The target was the bacterial type I-C CRISPR-associated protein Cas5.

Target sequence: MTSKTYEIKLEIAGPTAIWTRPDTGDSPGTYPAPTRSAAKGIFEAILWNPAVEIVPTRVEICEPLVYHHYATNYGGPQRKSAQIRDDNNYQLFATVLVNVRYRLYADLNSVSRSDFPPKILYWLERTRSPCHAFKEIFERRLKRGQCHYVPSLGWREFAPNYVGRLQIALYPTQADLNLSLPSMPDQVFHKPTYGEHALAYEQGLVIESGILAYGADHAE

Starting minibinder: MVEKYKKEMKELLKKNGLYSEEVERFFERKLEEFERELKSGEDYSRARNKAILEFIKYLKRKFKVKPQVRKAIIYLLFDLLREFR

Backbone model:
Amino acid sequence: MTSKTYEIKLEIAGPTAIWTRPDTGDSPGTYPAPTRSAAKGIFEAILWNPAVEIVPTRVEICEPLVYHHYATNYGGPQRKSAQIRDDNNYQLFATVLVNVRYRLYADLNSVSRSDFPPKILYWLERTRSPCHAFKEIFERRLKRGQCHYVPSLGWREFAPNYVGRLQIALYPTQADLNLSLPSMPDQVFHKPTYGEHALAYEQGLVIESGILAYGADHAE
Amino acid sequence: MVEKYKKEMKELLKKNGLYSEEVERFFERKLEEFERELKSGEDYSRARNKAILEFIKYLKRKFKVKPQVRKAIIYLLFDLLREFR
Repeated sequence: MTSKTYEIKLEIAGPTAIWTRPDTGDSPGTYPAPTRSAAKGIFEAILWNPAVEIVPTRVEICEPLVYHHYATNYGGPQRKSAQIRDDNNYQLFATVLVNVRYRLYADLNSVSRSDFPPKILYWLERTRSPCHAFKEIFERRLKRGQCHYVPSLGWREFAPNYVGRLQIALYPTQADLNLSLPSMPDQVFHKPTYGEHALAYEQGLVIESGILAYGADHAE
Repeated sequence: MVEKYKKEMKELLKKNGLYSEEVERFFERKLEEFERELKSGEDYSRARNKAILEFIKYLKRKFKVKPQVRKAIIYLLFDLLREFR
């Protein structure tokens, strides 16, 4: 049918986020913005269809980057009974972002497979442009505040307080923000995790004018 | 749609004092490089990011480009380069 490429977008905001870096151990750190896989997961929380691939392309940072220590008794992603006393307690700290707001963008690709479930095959027979249909449904869900599960801002307990359509006039892009990500992750990018990490560093994930463009070579 | 976006880019550059024949030639060369990279099998996202960053770097070397103008140029490049996909 048509080969036109379609784009979907959303804005997500909340009080706390962590975009966990690889190999941070018991003291998790955060990227300044969602990873591509995290961004894909956020879109999929709104609408998912196996015949349409969501490919995140960029994220806009819409609030200043403010880092905070988040204390927990059993490490970042796991919650345990908390007991805090001066002489008996150990807390593990994670570095998180506070008061975050992002606009996420993704392109839609058609997926061609012969082994889709029958309901998907039936839908495909009745749909001239799966990506166009997906975009229309996606936008309707955002407008109506519909999602089948609430996406998280990294860890499951970091719930957003906004998921919806872009609010550019209210929350402009932090366009003065220019940052090299390979200089952000402390020791993770300096470890001898051979080609993949060195390639990510040398290709330089860059926040340019408040925008991080996702690359296909984000090796993990 | 490519010609529409090229016209929009030219107008955006003129409006902000960034236009010259030299700048337009550089821009066109970057689009040609991008298209060649795609035809040679280069990954779309890598080629796109390279083209965007090289053009922004070029403009920043020649001009003081306001941050919001840089954002607008980047935004338009995402739209333009999507048409080559």

Nothing here was measured: the structures were modelled, and each effect on binding was a computational judgement of the predicted interface.

Trial 1 applied p.Ile56Asn + p.Tyr75Ala to the starting design, which served as the template, the best design so far. In the binder's third helix, Ile56 lay against target Glu208; in its fourth, Tyr75 covered target Arg58, Glu60 and Tyr105, hydrogen-bonding to the last. Predicted binding was far weaker. No reliable complex emerged, perhaps because both swaps removed nonpolar surface, though their effects could not be separated.

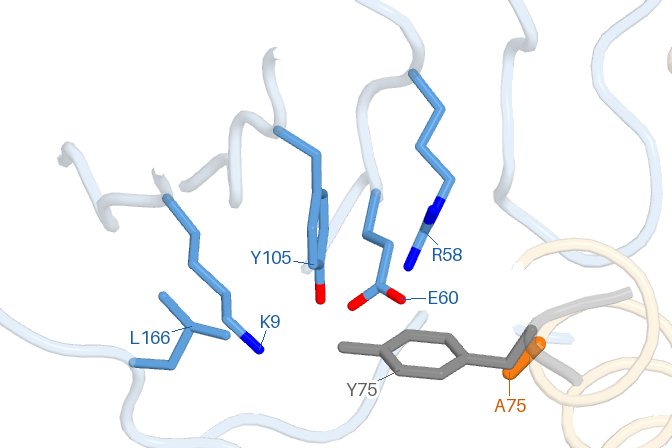
The p.Tyr75Ala swap near target Arg58, Glu60 and Tyr105, with the old side chain gray, the new one orange and target residues blue. Dashes in these pictures mark polar contacts in a single prediction; the text counts only contacts that most of the models share.

Trial 2 made p.Lys57Arg in the third helix, where the lysine had no lasting contact with Cas5. Computed binding was essentially unchanged, and the template stayed. The arginine only grazed target Val206, apparently adding too little to matter.

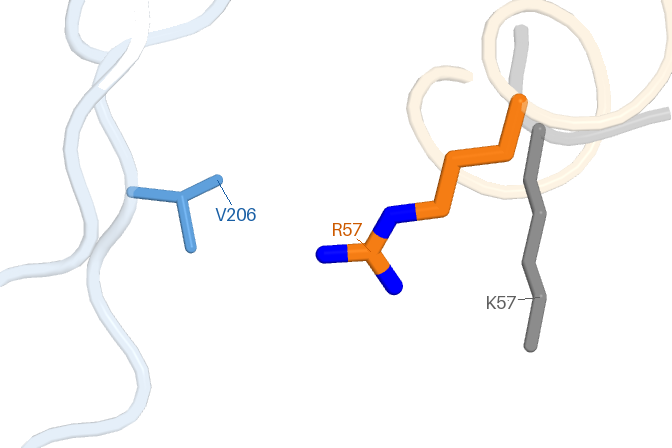
The p.Lys57Arg swap near target Val206.

Trial 3 combined p.Tyr75Phe + p.Phe78Ile. Tyr75 supplied the hydrogen bond to target Tyr105, while Phe78, a turn further along, rested on target Thr57, Arg58 and Ala213. The variant was predicted to bind more weakly. Phe75 kept the tyrosine's packing and reached target Ile211 but could not hydrogen-bond, and Ile78 lost Thr57. The binder shifted, gaining backbone bonds elsewhere while breaking the salt bridge from its Arg70 to target Glu208. Either swap could have unsettled the fit.

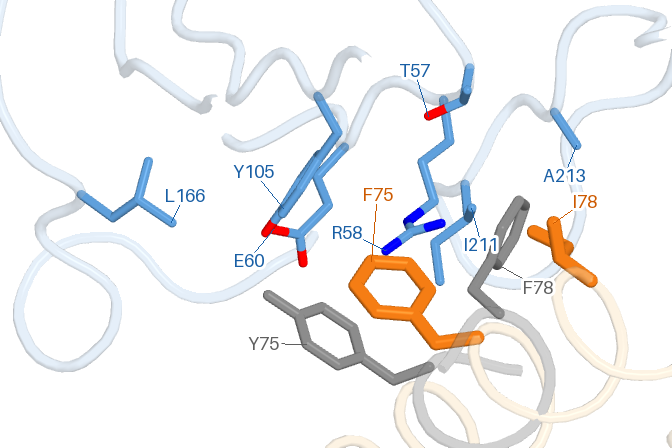
The p.Tyr75Phe + p.Phe78Ile swaps among target Thr57, Arg58, Glu60, Tyr105 and Ala213.

Trial 4, p.Arg85Val, replaced the binder's C-terminal residue, which formed a salt bridge with target Asp107. Computed binding went down. The binder adopted another pose, with valine just brushing target His190, suggesting that the terminal charge pair had helped to position it.

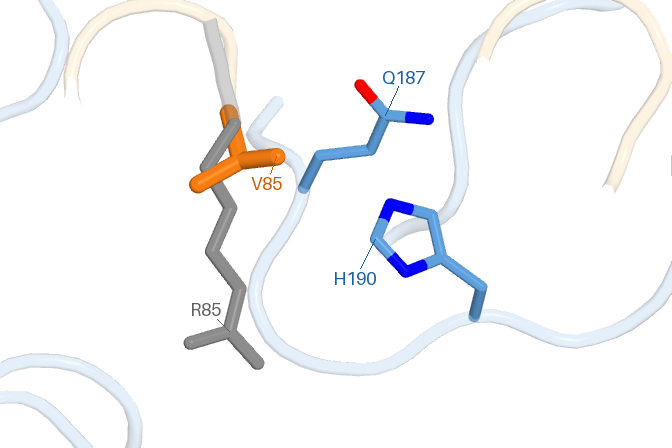
The p.Arg85Val swap near target Gln187 and His190, with the old binder laid onto the new pose.

Trial 5 introduced p.Asn49Leu + p.Phe78Gly. Asn49, in the third helix, hydrogen-bonded to the backbone of target Tyr214, and Phe78 lay across the target's Thr57, Arg58 and Ala213. Predicted binding was much weaker, with no dependable placement. Leucine has no polar side-chain group and glycine no side chain to pack, so either loss might have sufficed.

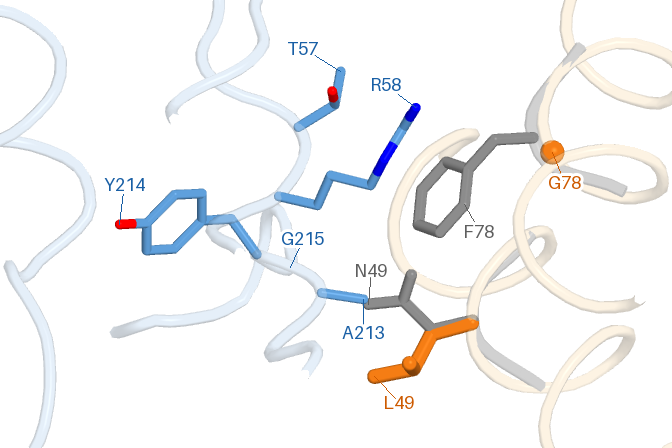
The p.Asn49Leu + p.Phe78Gly swaps near target Thr57, Arg58, Ala213 and Tyr214.

In trial 6, p.Asn49Gln lengthened the amide side chain that bonded to the target's Tyr214 backbone. Computed binding fell sharply, and the model could not settle on a complex. A backbone partner offers little flexibility, so the position probably required asparagine's exact reach as well as its polarity.

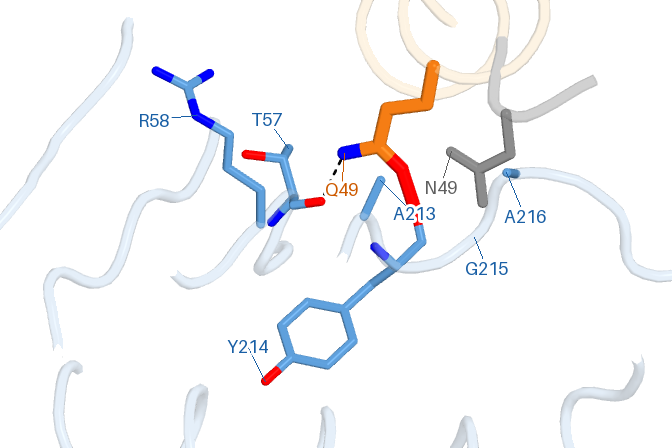
The p.Asn49Gln swap beside target Ala213, Tyr214 and Gly215.

Trial 7 made p.Ile56Ser, changing the residue that leaned on target Glu208. This design was predicted to bind far more weakly and had no trustworthy pose. Glutamate has a nonpolar stem beneath its charged tip, which a small polar serine would probably cover poorly.

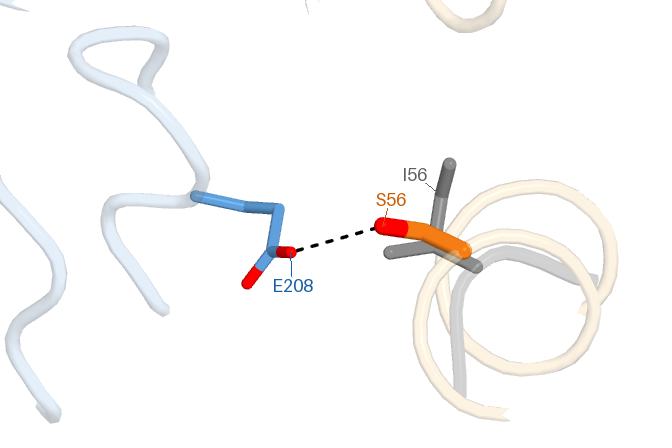
The p.Ile56Ser swap beside target Glu208.

Trial 8 reversed a charge in the fourth helix with p.Lys71Glu. The lysine hydrogen-bonded to target Thr173 and lay along it and Ile211, close to the target's similarly charged Arg103. Predicted binding was far weaker, and the placement became uncertain. Any attraction to Arg103 was seemingly outweighed by the loss of a long hydrogen-bond donor, or by repulsion from the target's nearby glutamates.

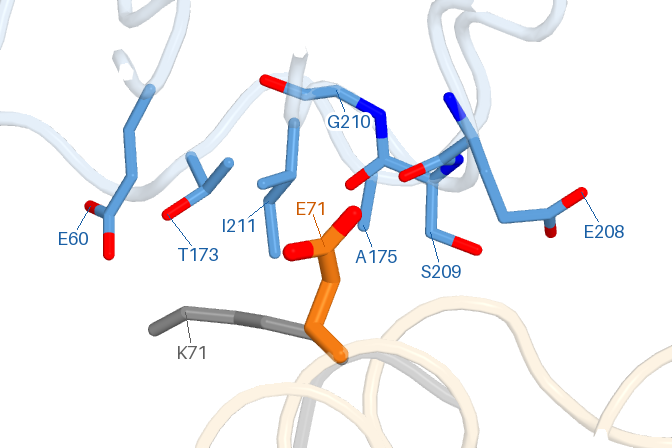
The p.Lys71Glu swap among target Glu60, Thr173, Glu208 and Ile211.

Trial 9 paired p.Ser45Ala + p.Lys71Arg. Ser45, in the third helix, touched target Gly215, and Lys71 met target Thr173 and Ile211. Computed binding held about level, so neither swap was kept. Ala45 rested on target Ala216 instead, while Arg71 gave up Ile211 but preserved the Thr173 hydrogen bond. Small size at 45 and a long, positive side chain at 71 appeared sufficient.

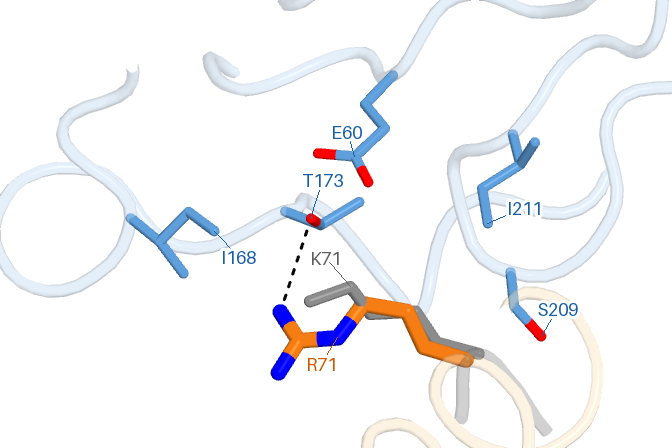
The p.Lys71Arg swap near target Thr173 and Ile211.

Trial 10 altered the third helix with p.Arg46Tyr + p.Lys60His. Arg46 had no consistent partner, whereas Lys60 formed a salt bridge with target Glu208. Computed binding went down steeply, leaving no credible arrangement. Histidine, shorter and mostly neutral, would be a poor substitute in that bridge, although the tyrosine may also have contributed.

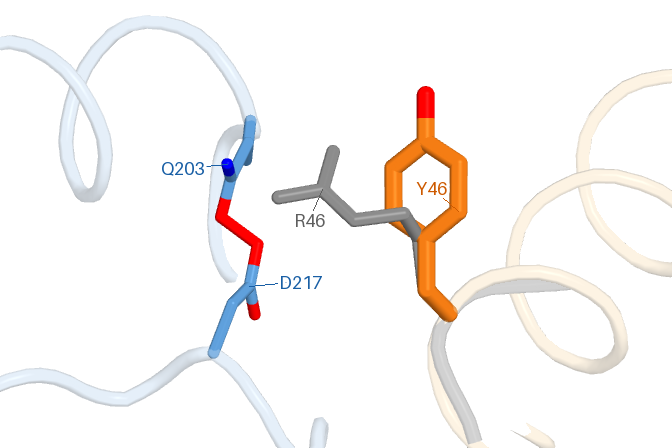
The p.Arg46Tyr swap near target Gln203 and Asp217.

Trial 11 was p.Arg82Leu, late in the fourth helix. Arg82 lay against target Thr5 and Glu7 and bridged to Glu7 and Asp107, near the positive charge of target Arg58. The variant was predicted to bind much more weakly, and no convincing complex formed. Leucine presumably left this acidic patch without a central charge partner.

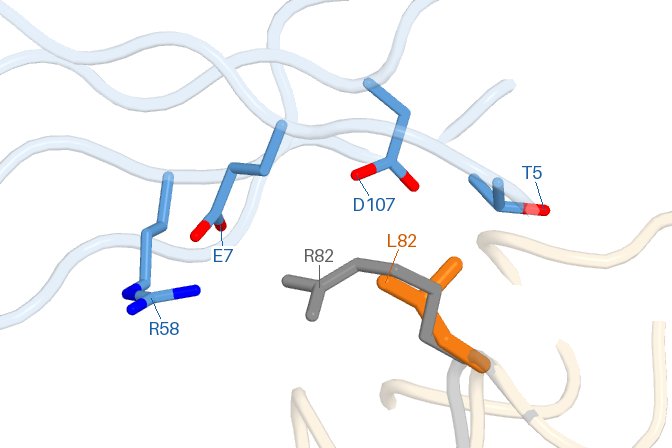
The p.Arg82Leu swap among target Thr5, Glu7, Arg58 and Asp107.

Trial 12 brought together p.Arg70Ile + p.Phe78Gln in the fourth helix. Arg70 paired with target Glu208 and hydrogen-bonded to Ser209; Phe78 covered target Thr57, Arg58 and Ala213. Predicted binding was far weaker, without a dependable pose. A nonpolar group facing a charge and a polar group on a packing surface were both plausible causes.

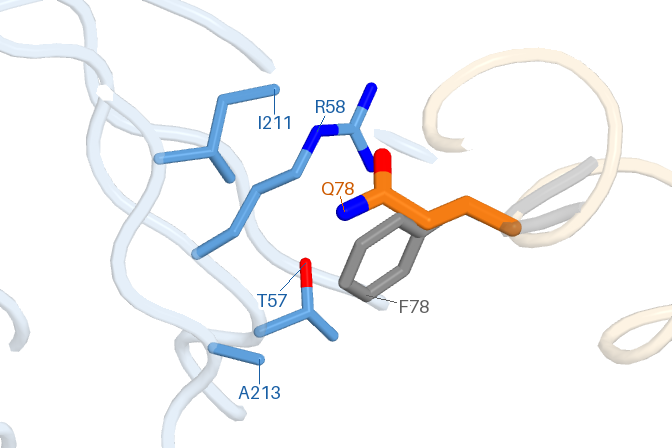
The p.Phe78Gln swap near target Thr57, Arg58, Ile211 and Ala213.

Trial 13 made p.Leu53Tyr + p.Pro67Gly. Leu53, in the third helix, only skimmed target Glu208, and Pro67, early in the fourth, sat against target Ala175. Predicted binding was far stronger, and this variant became the template. Tyr53 met target Tyr201, Val206 and Glu208 and hydrogen-bonded to the Val206 backbone, while Gly67 lightly touched target Ala175, Asp176 and Ser209. Binder Gln68 gained contacts with target Thr173 and Ala175, and binder Arg85 bonded to target Asn109. The larger aromatic surface, the removal of a rigid proline, or both might have been responsible.

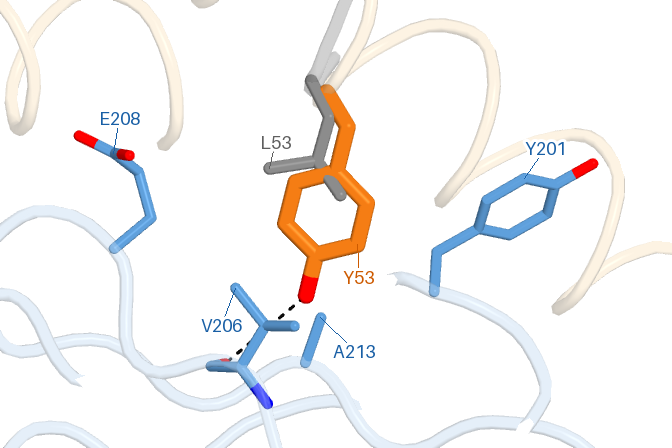
The p.Leu53Tyr swap near target Tyr201, Val206 and Glu208.

Trial 14, p.Tyr53Leu, kept Gly67 but removed the ring that touched target Tyr201, Val206 and Glu208. Computed binding scarcely moved, and the template retained its tyrosine. Leucine still met Val206 and Glu208, without the Tyr201 contact or the backbone bond. The previous gain therefore seemed to come mainly from Gly67, which perhaps let the fourth helix settle better against the target's Ala175 loop.

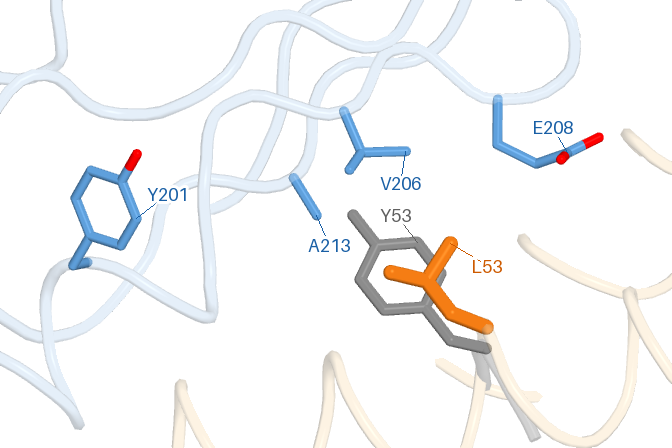
The p.Tyr53Leu swap near target Tyr201, Val206 and Glu208.

Trial 15 applied p.Ile56Ala to the template's isoleucine, which still rested on target Glu208. Computed binding dropped a long way. Alanine also touched Glu208, and binder Tyr53 and Gly67 even gained hydrogen bonds, so the contacts alone did not explain the result. Taken with the serine and asparagine variants, it suggested a need for nonpolar bulk, possibly to support the binder's own helices too.

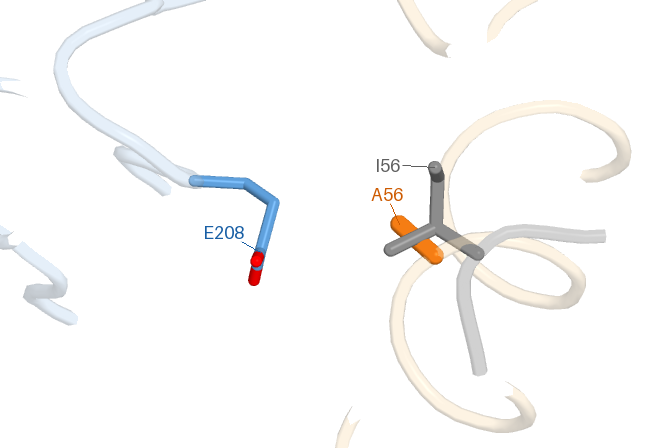
The p.Ile56Ala swap beside target Glu208.

Trial 16 made p.Tyr75Ile. In this template, the tyrosine hydrogen-bonded to target Glu60 and lay against it and Ile211. The variant was predicted to bind more tightly and became the template. Ile75 made only light contact with target Arg58, Glu60 and Ile211; binder Lys71 gained target Ala175, while binder Gln68 lost its bond to the target's Thr173 backbone. These changes offered no clear explanation, though a compact nonpolar group may have fitted more easily. The earlier alanine and phenylalanine had each come with another swap, so neither had shown tyrosine to be necessary.

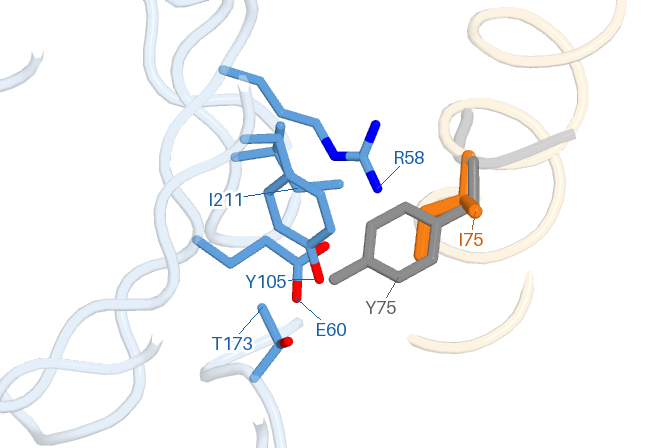
The p.Tyr75Ile swap among target Arg58, Glu60, Tyr105 and Ile211.

Trial 17 repeated p.Lys57Arg on the current template, whose lysine still lacked a regular partner. Computed binding went up, and the swap was carried forward. Arg57 lay against target Tyr194, binder Asn49 gained contacts with target Tyr201 and Glu202, and binder Tyr53 left target Val206. Arginine's flat, charged end suits an aromatic ring, and the swaps adopted since trial 2 had probably brought this one within reach.

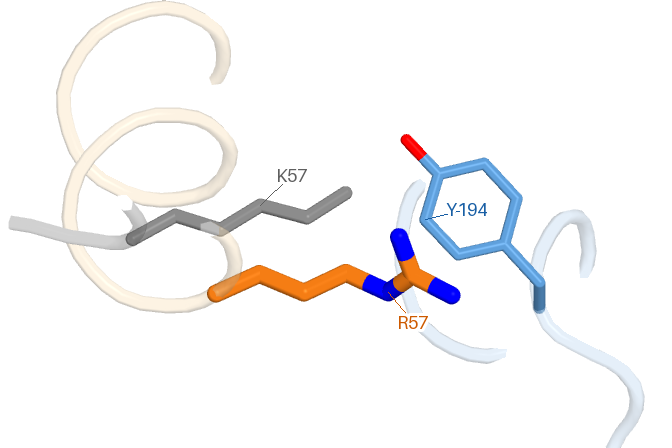
The p.Lys57Arg swap beside target Tyr194.

That variant was the best overall. It carried p.Leu53Tyr + p.Lys57Arg + p.Pro67Gly + p.Tyr75Ile, had a confidently modelled interface, and was predicted to bind far more tightly than the starting design.

Final sequence: MVEKYKKEMKELLKKNGLYSEEVERFFERKLEEFERELKSGEDYSRARNKAIYEFIRYLKRKFKVKGQVRKAIIILLFDLLREFR

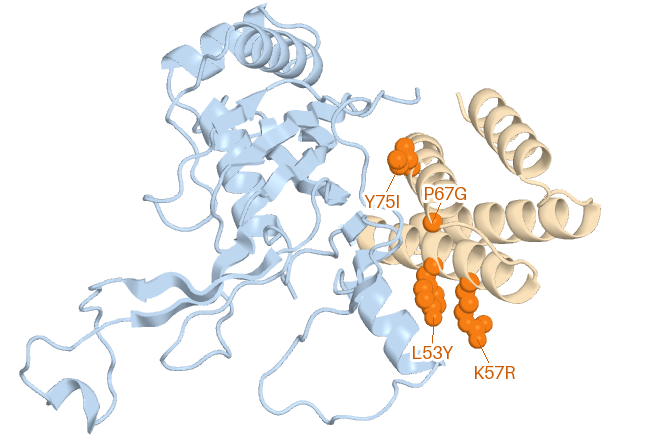
The whole final complex, with the target pale blue, the binder pale orange and side chains that differ from the start as orange spheres.

For this Cas5 surface, the predictions favored positive side chains facing the target's acidic strand residues: binder Lys60 and Arg70 at Glu208, Arg82 at Glu7 and Asp107, and Arg85 at Asp107. They also favored Asn49 against the backbone around target Tyr214, a bulky Ile56 over target Glu208, and lysine or arginine at binder position 71 beside target Thr173. Binder Phe78 appeared worth keeping, although it, like Lys60 and Arg70, was never changed alone.

Glycine at binder position 67 and isoleucine at 75 were preferred, and with these in place, so was Arg57 against target Tyr194. Binder Tyr53 ended up along the target helix from Tyr194 to Tyr201, though leucine had done about as well when compared. The predictions argued against shrinking Ile56, lengthening Asn49, making position 71 acidic, or trading the binder's salt bridges for nonpolar side chains.